A methionine, the second of an adjacent pair, sits among charged residues on a helix at the site studied here. The target is a protein sequence from Alphaproteobacteria, annotated as "RNA signal recognition particle 4.5S RNA", and the binder is a 76-residue minibinder.

Target sequence: MSYIDGFLLAVPNGNKEKYIESSKAFATYVKTHGALSVHEYWGDDVPDGKLTSFPMAVKLEPGETVVFSWIEWPDKATRDAGNKKMMEDPEMANMEMPFDGKRMMYGGFAKLIED

Starting binder: GPPTPEELAFARRFAERLKRAVREYREAVAALRADPGSPDLARRFRRAEGNLYFRIAFYHIVKRMDPGVDLDALLR

All structures and binding effects are computed predictions, with no experimental measurements behind them. Each variant is made from, and compared with, the best design so far, called the parent sequence.

## Variant 1

Q: What does leucine in place of Phe14 do in the binder's first helix?

A: Computed binding goes down. Leucine stays hydrophobic but lacks the ring. Neither design has a reliable placement on the target, so contacts cannot explain the loss.

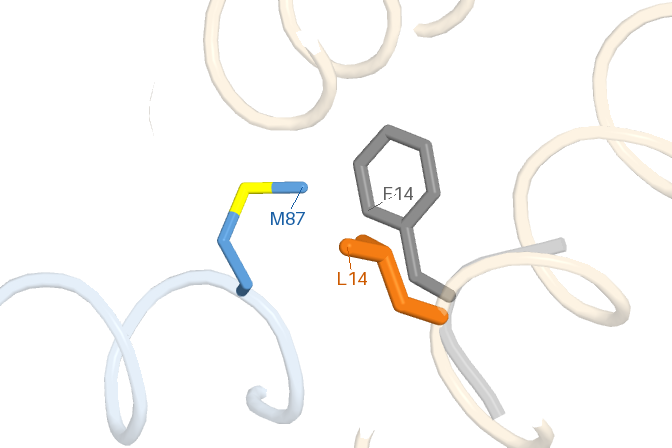
Leucine (orange) in place of Phe14 (gray), with target Met87 (blue). These views use one predicted model apiece and draw its polar contacts as dashes; a bond that most other predictions lack is treated as absent in the text.

## Variant 2

Q: How does lysine in place of Glu49 fare in the binder's second helix?

A: The charge reversal lowers computed binding. Both poses are uncertain, leaving the cause unknown.

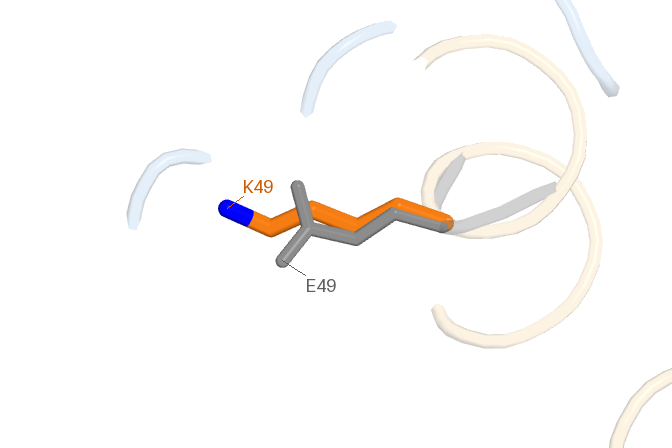
Lysine in place of Glu49, with the old binder overlaid on the new pose and no target residue close enough to draw.

## Variant 3

Q: What follows from glutamine in place of Arg55 and isoleucine in place of Phe58, both in the second helix?

A: Computed binding falls. A positive charge and an aromatic ring disappear together, and no dependable pose suggests which matters.

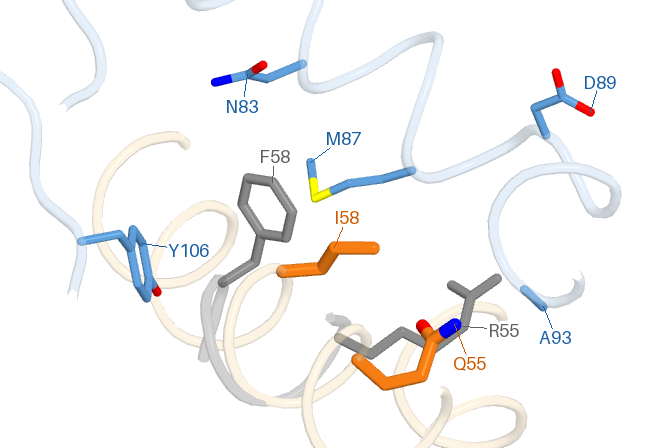
Glutamine in place of Arg55 and isoleucine in place of Phe58, with target Asn83, Met87 and Asp89.

## Variant 4

Q: What about glutamine in place of Glu6 in the first helix, with serine in place of Phe54 in the second?

A: Computed binding goes down. The binder sheds a negative charge and a large hydrophobic group, but the modelled complexes are too uncertain to interpret.

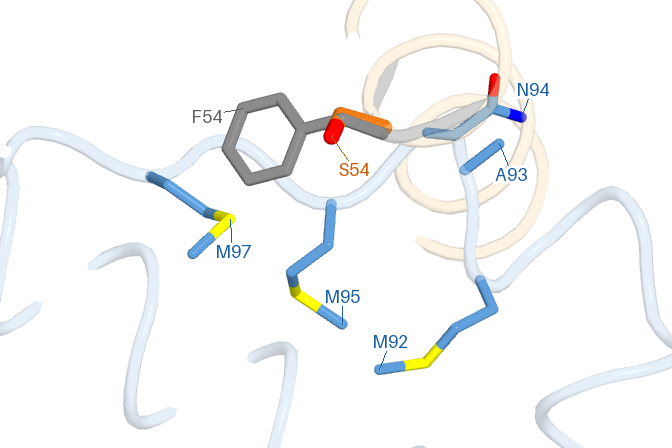
Serine in place of Phe54 near target Met92, Met95 and Met97, with the old binder overlaid on the new pose.

## Variant 5

Q: What does tryptophan in place of Phe58 do in the second helix?

A: Computed binding goes up sharply, and this becomes the parent sequence. The phenylalanine has no trustworthy pose for comparison. Tryptophan lies against target Met86, Met87 and Met92 and forms a hydrogen bond with Asn83. Flexible methionines mould well around aromatic rings, and the indole offers an NH donor that phenylalanine lacks, so both size and polarity may help.

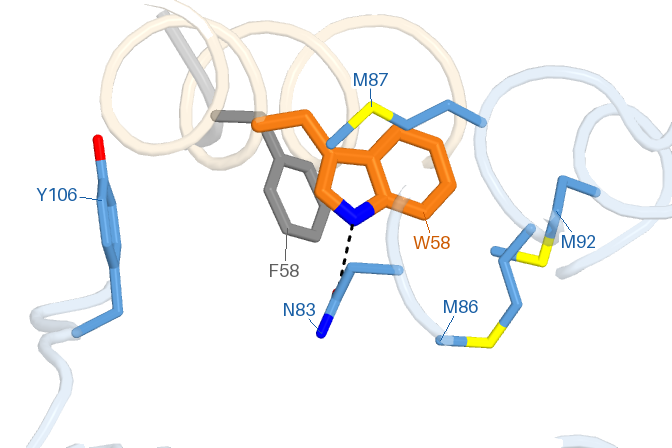
Tryptophan in place of Phe58, with target Asn83, Met86, Met87 and Met92.

## Variant 6

Q: How do alanine in place of Asp40 and methionine in place of Phe54 fare together in the second helix?

A: The pair raises computed binding, and both changes are carried forward. Binder position 40 makes no lasting target contact in either form. Phe54 touches target Met92 and Met97, whereas Met54 here touches only Met92. A flexible chain may fit these methionines better, but neither change is tested alone.

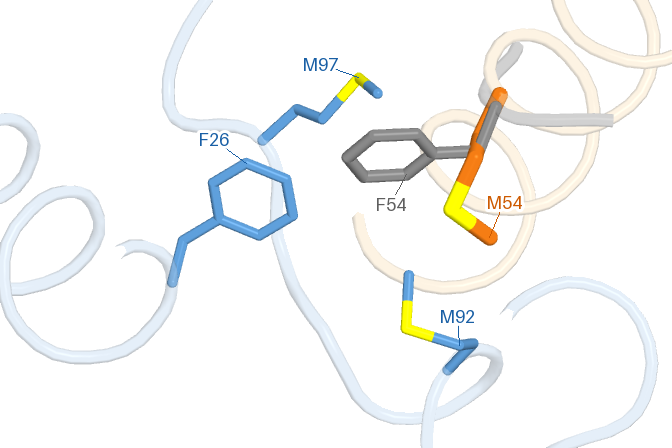
Methionine in place of Phe54, with target Phe26, Met92 and Met97.

## Variant 7

Q: What happens with histidine in place of Tyr53, in the second helix?

A: Computed binding drops. Both rings rest against target Gly101 and Lys102, so the contacts do not explain the difference.

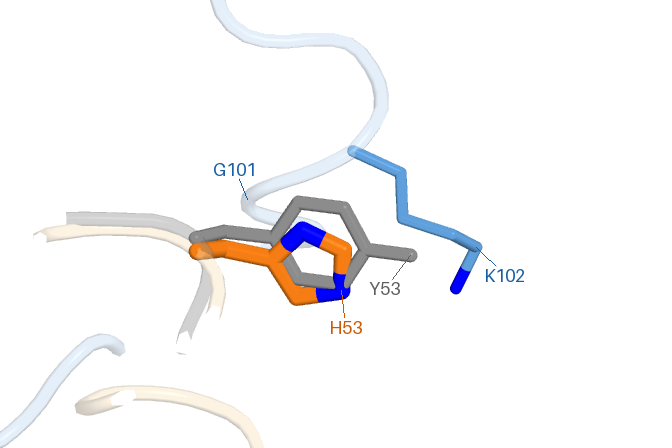
Histidine in place of Tyr53, with target Gly101 and Lys102.

## Variant 8

Q: What is the effect of lysine in place of Arg43, in the second helix?

A: Computed binding holds about level, and the parent sequence stays. Arginine only grazes target Glu96, while lysine settles against it. Both are positive, and the closer contact apparently adds little.

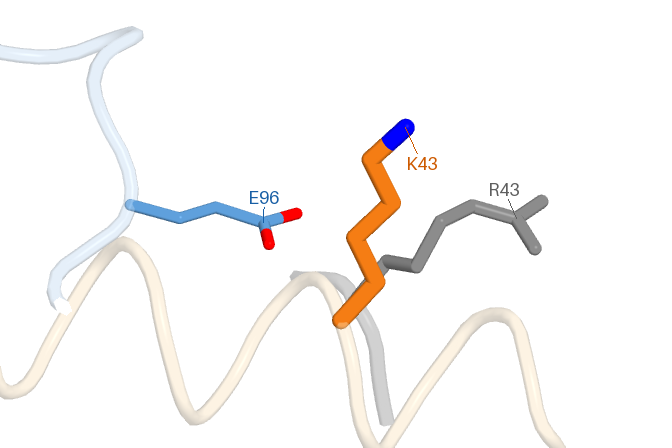
Lysine in place of Arg43, with target Glu96.

## Variant 9

Q: How does isoleucine in place of Phe10 fare in the first helix?

A: Computed binding goes down steeply. Phenylalanine spans target Lys84, Met87 and Glu88, but the shorter, branched isoleucine reaches only Glu88. Binder Arg17 also trades its salt bridge with target Glu88 for a backbone hydrogen bond. The ring probably serves to cover the methionine and the nonpolar stems of its charged neighbours.

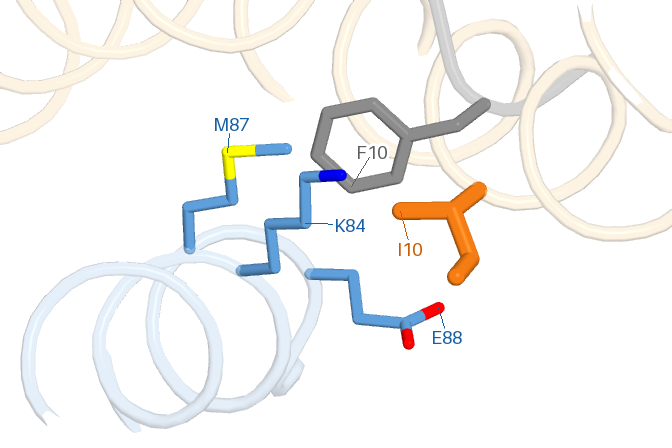
Isoleucine in place of Phe10, with target Lys84, Met87 and Glu88.

## Variant 10

Q: What comes of methionine in place of Phe10 with tryptophan in place of Phe14, a helical turn away?

A: There is a large fall in computed binding. Met10 keeps target Lys84 and Glu88 but loses Met87. Trp14 retains its predecessor's contact with target Met87 and adds Lys84, while binder Arg17 loses its salt bridge. Removing the ring at position 10 may contribute, though either change could be costly.

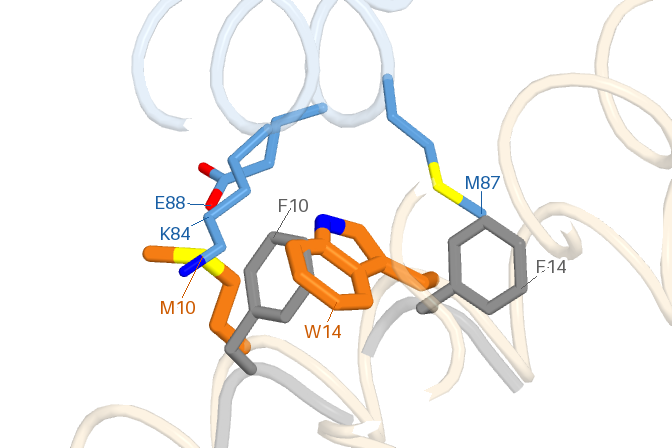
Methionine in place of Phe10 and tryptophan in place of Phe14, with target Lys84, Met87 and Glu88.

## Variant 11

Q: What do serine in place of Arg55 and serine in place of Ala57 do in the second helix?

A: They bring computed binding down. Arg55 donates a hydrogen bond to the backbone of target Met87, whereas the short Ser55 finds no stable partner. Position 57 touches target Tyr106 either way, and binder Arg17 shifts from its salt bridge to backbone bonds. The lost interactions are plausible causes, as is serine's weak preference for helices.

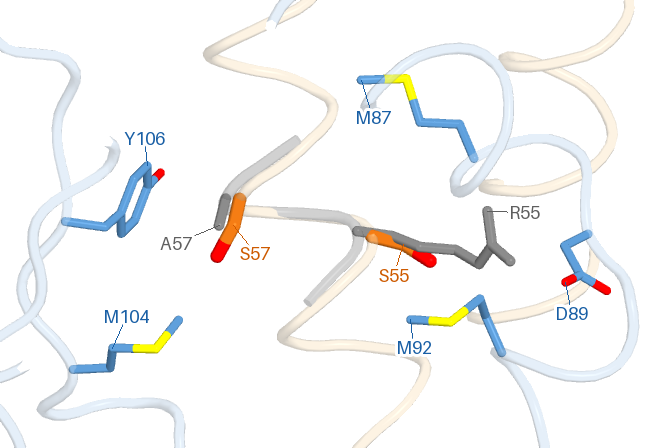
Serines in place of Arg55 and Ala57, with target Met87, Asp89 and Tyr106.

## Variant 12

Q: What happens with tyrosine in place of Phe10, in the first helix?

A: Computed binding goes far down. Tyrosine still meets target Lys84 and Glu88 and adds a hydrogen bond to the Lys84 backbone, but loses Met87. Satisfying the hydroxyl may draw the ring off the methionine, a loss the new bond seemingly cannot repay.

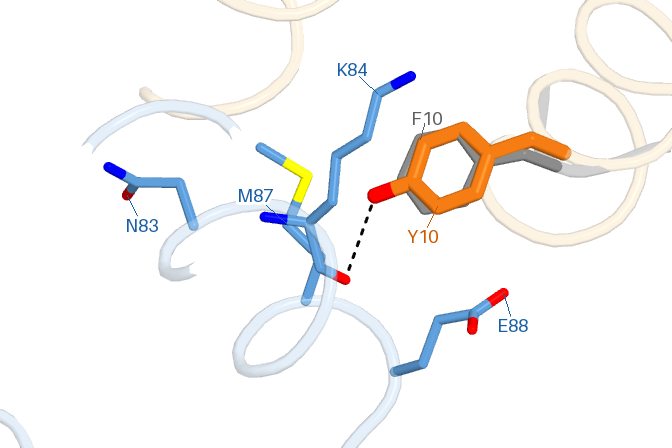
Tyrosine in place of Phe10, with target Lys84, Met87 and Glu88.

## Variant 13

Q: How does glutamine in place of Ile61 fare, late in the second helix?

A: Computed binding is essentially unchanged, and the change is not kept. Isoleucine touches target Arg79 and Met87. Glutamine lies against Arg79 and Asn83 and hydrogen-bonds to Asp80 and Asn83, while binder Trp58 loses its own bond to target Asn83. Gains and losses appear to cancel.

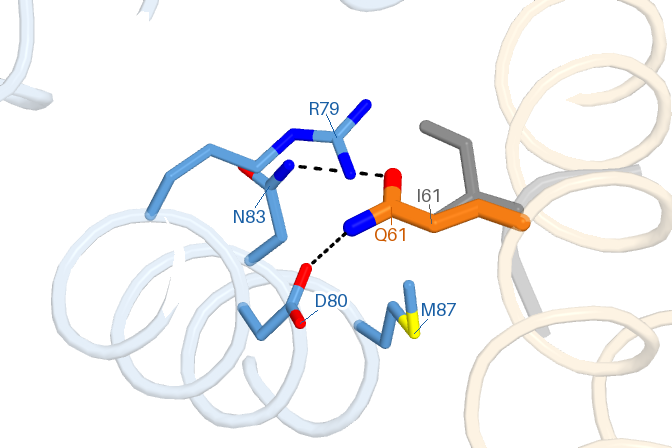
Glutamine in place of Ile61, with target Arg79, Asp80, Asn83 and Met87.

## Variant 14

Q: What follows from leucine in place of Trp58 and histidine in place of Met65, both in the second helix?

A: Computed binding drops heavily. Leucine still touches target Asn83, Met86, Met87 and Met92, but is smaller and cannot make tryptophan's hydrogen bond. His65 gives up methionine's contacts with target Asp80 and Lys84, and binder Arg17 loses its salt bridge. Any of these losses could contribute.

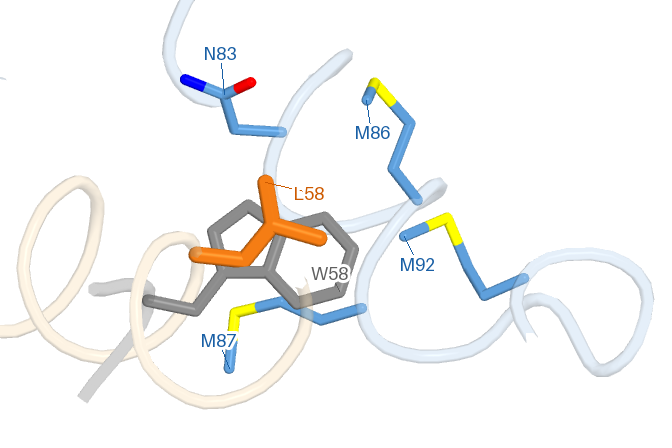
Leucine in place of Trp58, with target Asn83, Met86, Met87 and Met92.

## Variant 15

Q: What is the effect of methionine in place of Ile61, in the second helix?

A: Computed binding goes up, making this the parent sequence. The side chain keeps target Arg79 and exchanges Met87 for Asn83. Glutamine also reaches Asn83, but methionine leaves the hydrogen bond from binder Trp58 intact. A flexible, nonpolar chain may fill this space without competing for that partner.

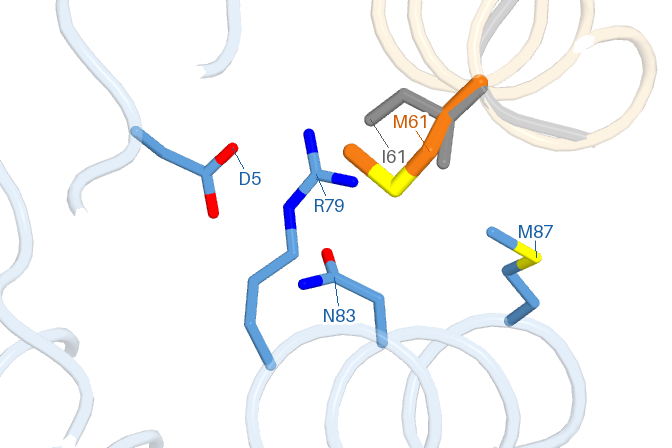
Methionine in place of Ile61, with target Arg79, Asn83 and Met87.

## Variant 16

Q: What about arginine in place of Ala57 with aspartate in place of Trp58, its neighbour in the second helix?

A: Computed binding declines. Arg57 keeps target Tyr106 and adds Phe7. Asp58 retains only target Met87, losing Met86, Met92 and the bond to Asn83. Binder Phe14 and Arg55 also lose target Met87, though binder Met61 gains it. A small charged group probably suits the methionine cluster poorly, but the arginine's share is unknown.

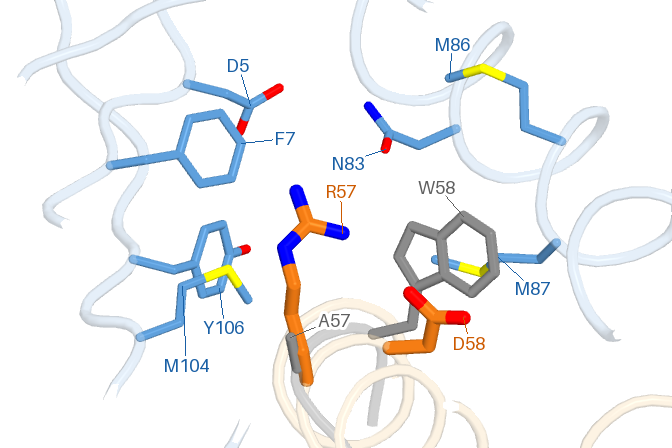
Arginine in place of Ala57 and aspartate in place of Trp58, with target Phe7, Asn83, Met87 and Tyr106.

## Variant 17

Q: What does methionine in place of Phe10 do as the only change?

A: It sends computed binding down. Of the ring's target partners, Lys84 remains while Met87 and Glu88 are lost. Every replacement tried at binder position 10 loses target Met87, which suggests that this contact matters.

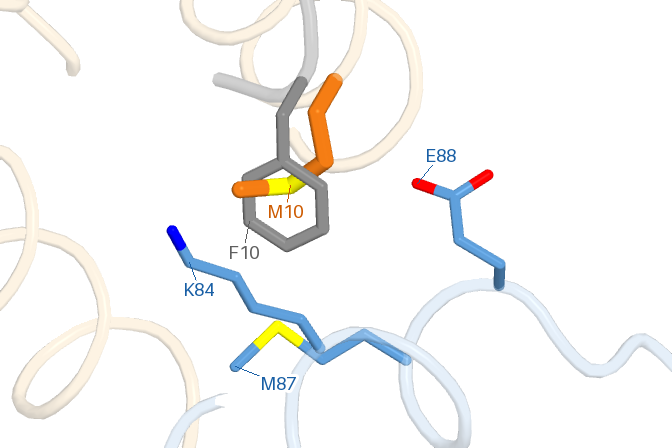
Methionine in place of Phe10, with target Lys84, Met87 and Glu88.

## Variant 18

Q: How does glutamine in place of Tyr53 fare in the second helix?

A: Computed binding stays about the same, so tyrosine remains. Glutamine preserves the contacts with target Gly101 and Lys102 and adds Met97. A ring seems unnecessary here.

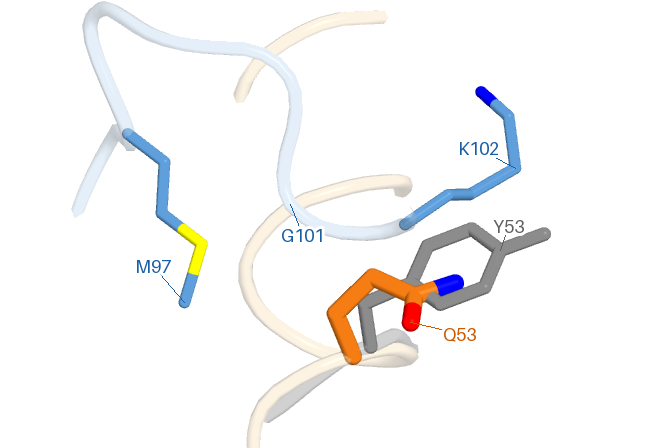
Glutamine in place of Tyr53, with target Met97, Gly101 and Lys102.

## Variant 19

Q: What comes of aspartate in place of Tyr53, with glutamate in place of Asp66 in the loop after the second helix?

A: Computed binding hardly moves, and neither change is kept. Asp53 still touches target Gly101 and Lys102, and both it and binder Glu49 gain salt bridges to that lysine. Repulsion between Asp53 and nearby target Asp100 may offset the gain. Either acid at binder position 66 pairs with target Lys84.

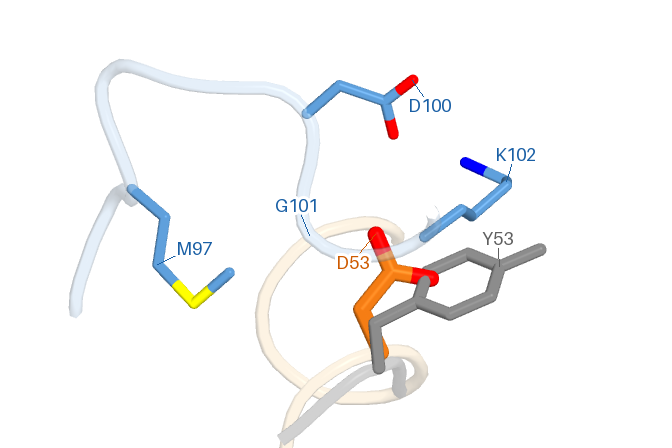
Aspartate in place of Tyr53, with target Asp100, Gly101 and Lys102.

## What the target favors

The best design is variant 15, with alanine in place of Asp40, methionine in place of Phe54, tryptophan in place of Phe58 and methionine in place of Ile61. Its computed binding is far above the starting design's, and its interface is predicted with confidence.

Final binder: GPPTPEELAFARRFAERLKRAVREYREAVAALRADPGSPALARRFRRAEGNLYMRIAWYHMVKRMDPGVDLDALLR

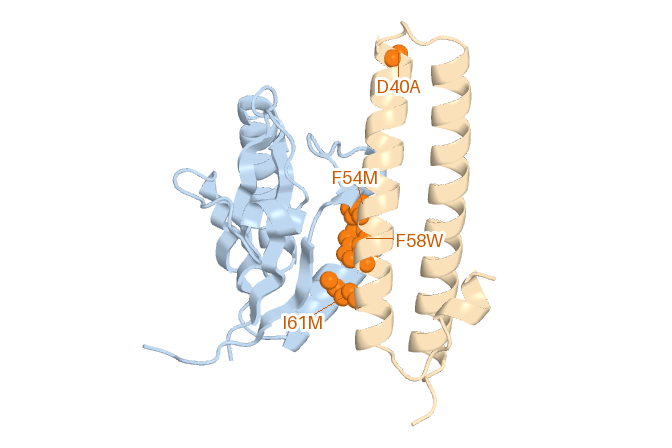
The final complex, with the target pale blue, the binder pale orange and side chains that differ from the start as orange spheres.

The predictions favor a binder that surrounds target Met87 with hydrophobic side chains. The strongest evidence supports tryptophan at binder position 58, covering the methionine cluster while bonding to target Asn83, and phenylalanine at position 10. Binder Phe14 and Val62 also touch that central methionine. Methionine is preferred at position 61, while its benefit at 54 is seen only alongside alanine at 40.

Polar contacts border this patch. Binder Arg13 and Arg17 pair with target Glu88, binder Arg47 with target Glu96, and binder Asp66 with target Lys84, although no variant isolates their value. Binder position 43 accepts lysine, and 53 tolerates glutamine but fares worse with histidine.

The predictions disfavor aliphatic side chains or an added hydroxyl at binder position 10. On the evidence of paired changes, they also caution against shrinking Trp58 or replacing Arg55 or Met65. Extra hydrogen bonds bring no computed gain here when they come at the expense of existing packing.